Designing a minibinder against a tRNA-specific adenosine deaminase

How can a small protein cover exposed hydrophobic side chains while also suiting the charged groups around them? That is the problem posed by this site on a tRNA-specific adenosine deaminase from Verrucomicrobiota, here paired with a 78-residue minibinder. Every structure and binding effect described below is computed, not measured.

Target sequence: MQTTRKPAPECPFEKRFPSQLLRDDTFFMTLAYNQAIDAWRRGEVPVGAVIEREGEIVALAHNTVENSRDPTAHAELLAITQAARALGDWRLEGCTLYVTKEPCPMCSGAVLMSRLKRVCYAVRDPKMGCLGGASDLNAIPTINHHLEISAGEIMEEDCRVLLQTFFRLKR

Starting binder: QKKYTEDEINRWVLAFLSFQDFSGGSSGSSSSISESDLKSPEYKKFRAKYLKDNNKDPNIDSSIFLAVRAYKKYKAAQ

Each round alters the working design, the best binder so far. All substitutions are in the binder.

1. Binder W12, in helix 1, rests against target K15, R16, F17, P18 and L31. What does W12->R do? Predicted affinity decreases sharply, and the binder cannot be placed reliably. Arginine probably suffers both from lacking a ring and from bringing positive charge near target K15 and R16.

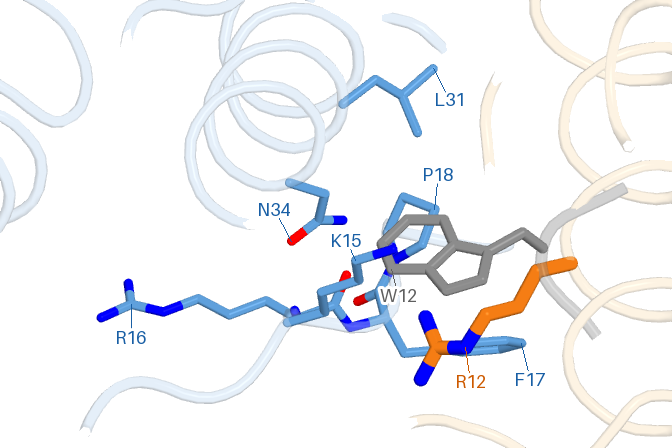
W12->R beside target K15, R16, F17 and P18, with the old side chain gray, the new one orange and target residues blue. In every panel, a dashed line is a polar contact in that particular model; only those that persist from model to model count as bonds in the text.

2. Binder Q20 touches target E56 from a loop, while R69 in binder helix 4 hydrogen-bonds to the backbone of target V58. How do Q20->W and R69->Y fare together? The variant is expected to be a much weaker binder. Its position is uncertain; added bulk or a lost hydrogen bond could be responsible.

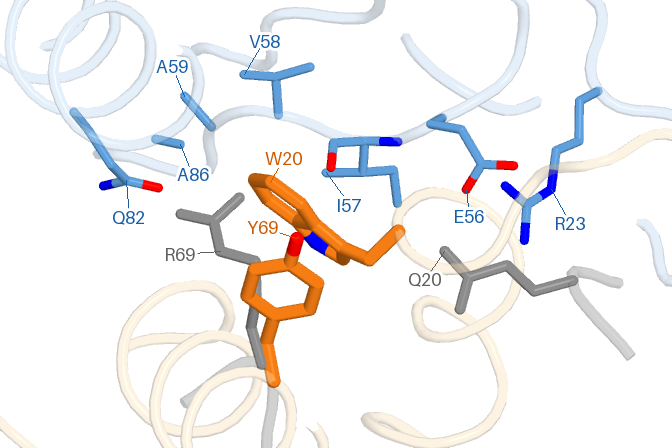
Q20->W and R69->Y near target E56, I57 and V58.

3. Binder loop residue D57 forms a salt bridge with target R42. What follows from D57->Q? Predicted affinity decreases greatly, leaving no dependable model of the complex. Glutamine can hydrogen-bond but is neutral, which suggests that the charge matters here.

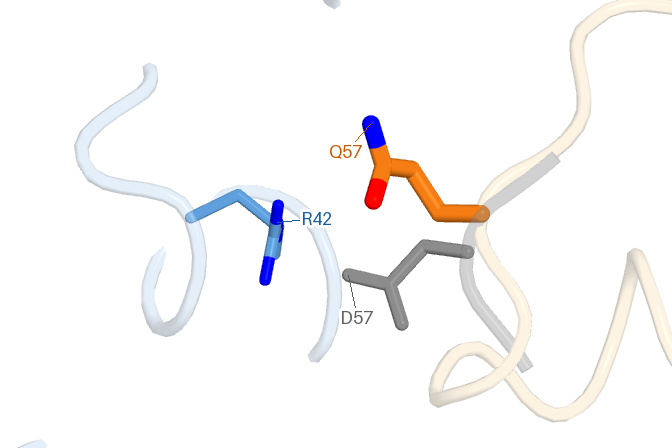
D57->Q opposite target R42.

4. What about W12->Y, where the binder's tryptophan meets target K15, R16, F17, P18 and L31? Predicted affinity is essentially unchanged, and tryptophan stays. Tyrosine keeps target K15 and F17, and binder Y4 gains a hydrogen bond to that lysine. A smaller aromatic ring apparently supplies the essential packing.

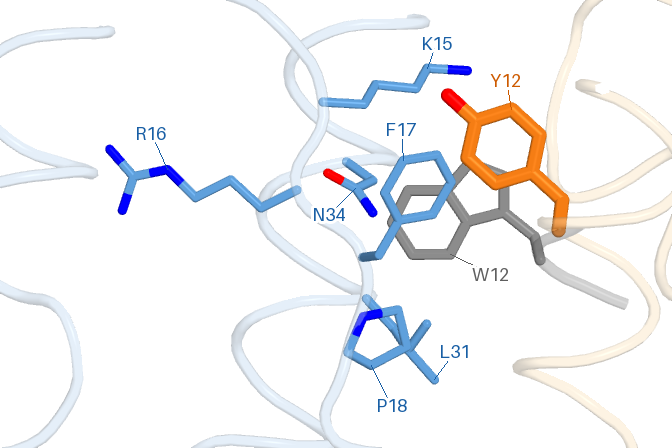
W12->Y with target K15, F17, P18 and L31.

5. Binder D61, in helix 4, lies against target K15 in a salt bridge, and makes a backbone hydrogen bond with target D38 despite their like charges. What is the effect of D61->K? A far weaker binder is expected, with no clear docking arrangement. Repulsion from target K15 plausibly outweighs any attraction to D38.

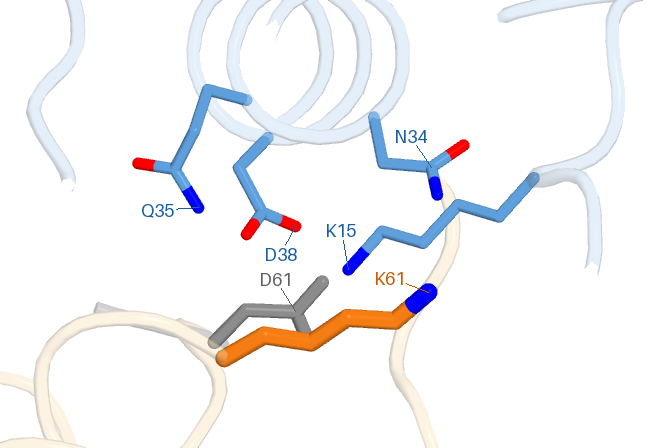
D61->K near target K15 and D38.

6. Binder loop residue F19 contacts target L21, L22 and R23, and F65 in binder helix 4 contacts target I57 and L60. What happens with F19->Q and F65->W? Predicted affinity decreases, and the new contacts are uncertain. Glutamine may give up hydrophobic packing or tryptophan may crowd its site, but the two effects cannot be separated.

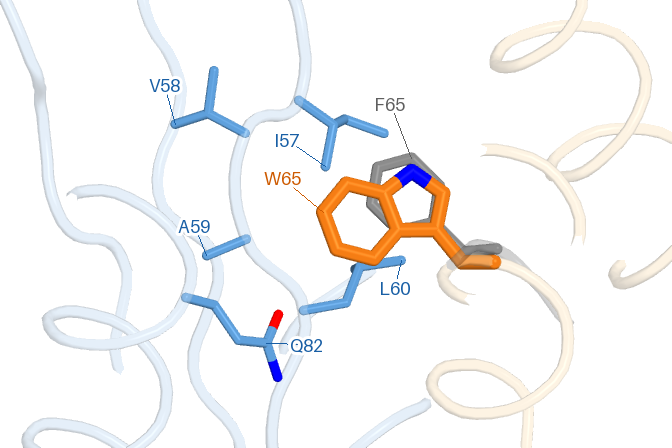
F65->W beside target I57, V58 and L60.

7. Binder F19 still lies along target L21, L22 and R23, and binder D61 by target K15 and D38. How does F19->H combine with D61->K? Predicted affinity decreases steeply, and no trustworthy placement emerges. The charge reversal did as much alone, so little can be inferred about histidine.

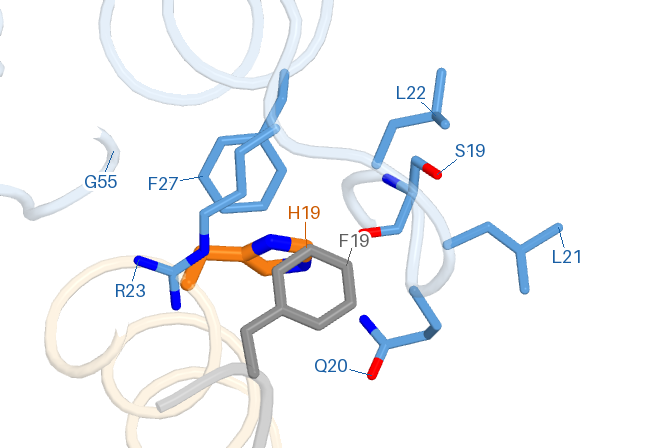
F19->H near target L21, L22 and R23.

8. Binder R11, in helix 1, only grazes target F17. What comes of R11->K? The variant is expected to be a much stronger binder and becomes the working design. Lysine settles against target F17, while binder Y4 trades packing against target K15 for a hydrogen bond. Lysine's slimmer chain may fit the ring better, though these small changes hardly explain so large a gain.

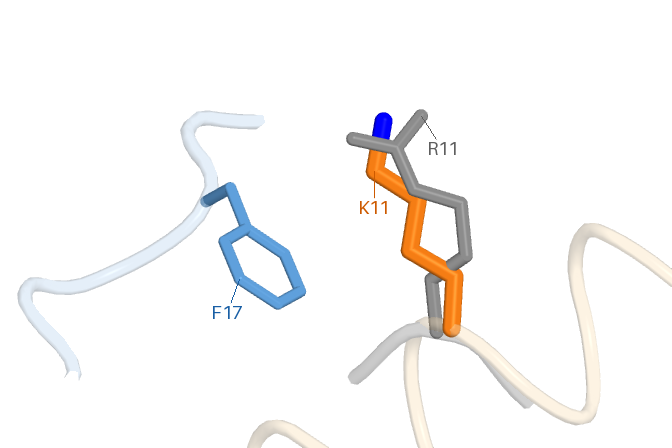
R11->K beside target F17.

9. With K11 in place, binder W12 contacts target K15 and F17. How does W12->R fare now? Predicted affinity again decreases sharply, and the model finds no convincing fit. Since tyrosine is tolerated, this position seems to favor an aromatic ring over a cation.

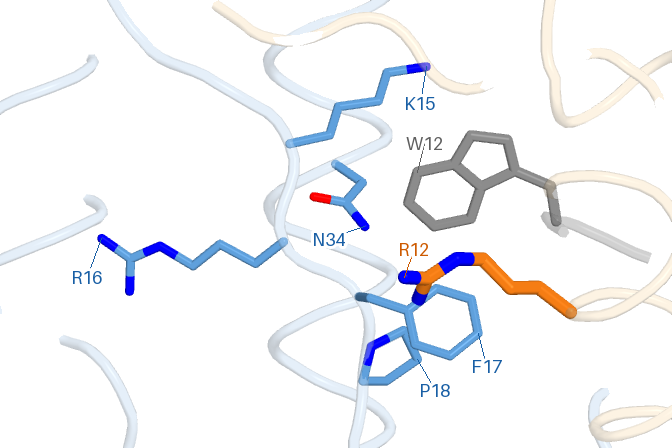
W12->R near target K15, R16 and F17.

10. In the binder's loops, Y4 hydrogen-bonds to target K15, and I60 leans on target D38 and R42. What do Y4->D and I60->L yield? Predicted affinity holds about level, and neither is kept. Leucine preserves both contacts. Aspartate forms salt bridges with target K15 and R41 but approaches the negative D38. Binder Q1 gains contacts while binder D61 loses some, so gains and losses may cancel.

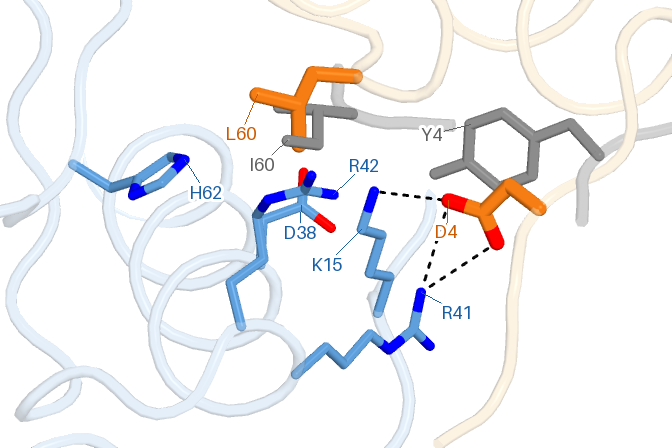
I60->L and Y4->D with target K15, D38, R41 and R42.

11. What does Y4->D do alone, replacing the tyrosine that hydrogen-bonds to target K15? A weaker binder is expected. The same salt bridges form, again near target D38, but binder D61 and I60 both lose contacts. Repulsion and disturbed neighbors may outweigh the new pairings, a cost that leucine seems to offset in round 10.

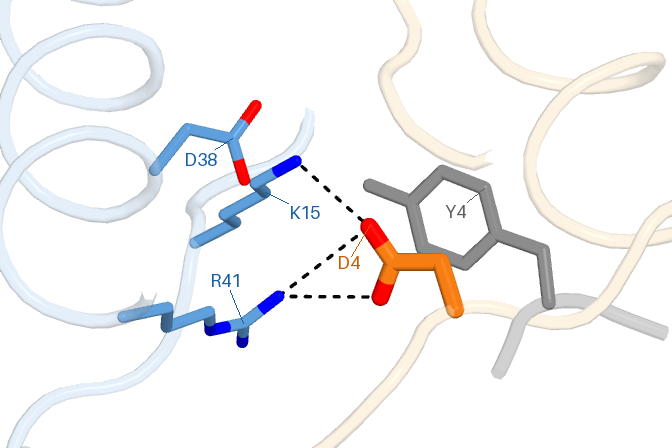
Y4->D among target K15, D38 and R41.

12. Binder A15, in helix 1, touches target F17 and P18. What results from A15->L? Predicted affinity increases, and leucine joins the working design. It keeps both contacts and reaches target Q20 and F27, probably filling space that alanine leaves open. Elsewhere, binder W12 exchanges target K15 for L31, and binder F19 and F22 reach target E56 and R53, respectively.

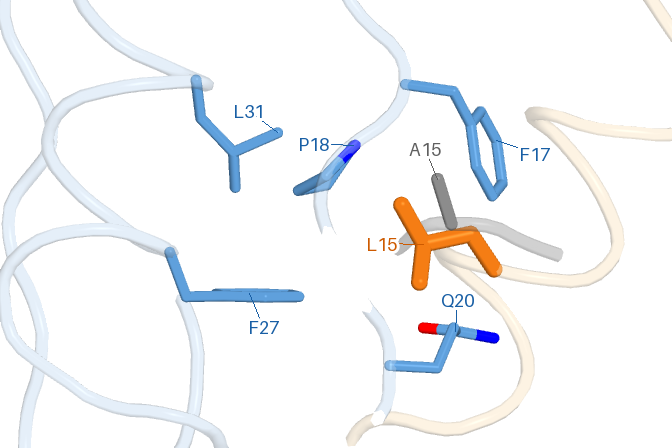
A15->L with target F17, P18, Q20 and F27.

13. Binder K11 lies on target F17, and binder F19 now meets target R23, F27, E56 and I57. How do K11->F and F19->W perform? The variant is expected to be a far weaker binder. Phenylalanine still touches target F17, but tryptophan retains only R23, and binder L15 loses target F17 and F27. Either larger side chain might be disturbing the packing of helix 1.

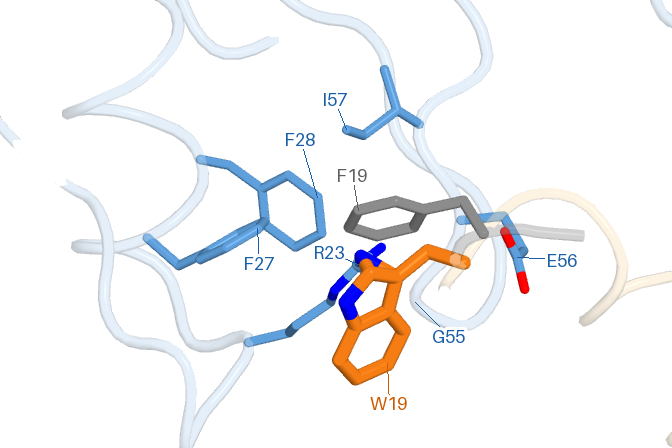
F19->W near target R23, F27, E56 and I57.

14. With L15 present, binder Y4 still hydrogen-bonds to target K15. What does Y4->D do here? Predicted affinity decreases greatly. Aspartate finds no lasting partner, the binder shifts, and its K11 leaves target F17. Tyrosine may therefore help hold the neighboring helix in position.

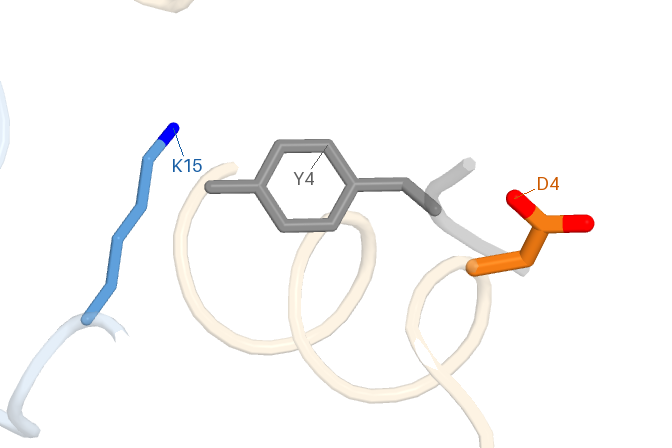
Y4->D and target K15.

15. Binder L15 contacts target F17, P18, Q20 and F27, while binder loop residue S18 hydrogen-bonds to target R23. What follows from L15->I with S18->G? A stronger binder is expected, and both enter the working design. Isoleucine keeps leucine's partners. Glycine scarcely reaches target R23, but binder I15 and F16 gain backbone hydrogen bonds to it. A more flexible loop may allow this, although neither substitution is tested alone.

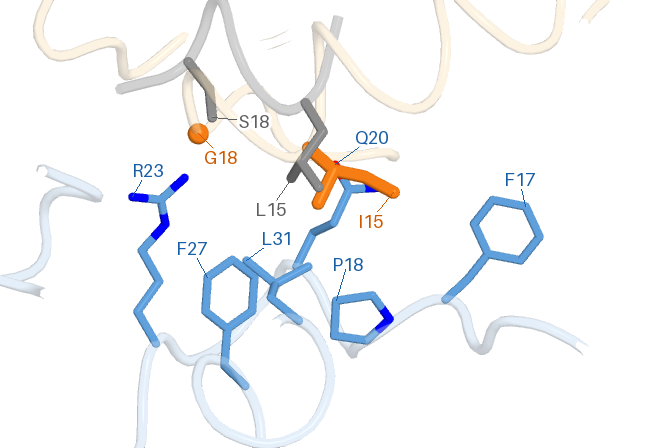
L15->I and S18->G with target F17, P18, Q20, R23 and F27.

16. In this working design, Y4 retains its hydrogen bond to target K15. What is the result of Y4->D? Predicted affinity decreases by a wide margin, so tyrosine stays. Aspartate makes no persistent contact, binder I15 loses target Q20, and binder F16 loses its bond to target R23. The effect appears to spread along helix 1.

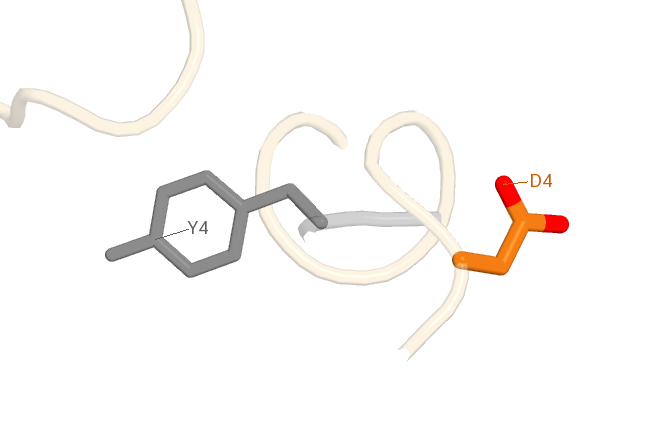
Y4->D in the binder.

The best design comes from round 15. It carries R11->K, A15->I (by way of leucine) and S18->G, and is expected to be a much stronger binder than the starting design.

Final binder: QKKYTEDEINKWVLIFLGFQDFSGGSSGSSSSISESDLKSPEYKKFRAKYLKDNNKDPNIDSSIFLAVRAYKKYKAAQ

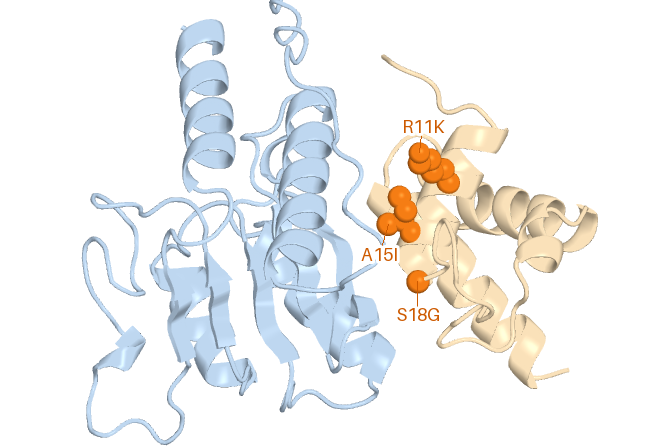
The whole final complex, with the target pale blue, the binder pale orange and side chains that differ from the start as orange spheres.

What does this target want from a binder? Around target F17, P18 and F27, the predictions favor a helix with lysine at binder position 11, an aromatic ring at 12 and a branched hydrophobic side chain at 15, best as isoleucine paired with glycine at 18. Binder F16 and F65 cover target I57 and L60, and hydrogen bonds reach target R23 and the backbone of V58, though these contributions are never isolated. At the charged rim, the predictions favor aspartates at binder positions 57 and 61, facing target R42 and K15, and tyrosine at binder position 4.

They disfavor positive charge at binder positions 12 and 61, neutral glutamine at 57, and aspartate at 4, which brings no predicted gain even when it forms salt bridges. Bulkier aromatics at binder positions 11, 19, 20, 65 and 69 also call for caution, although their predicted losses come only from paired substitutions.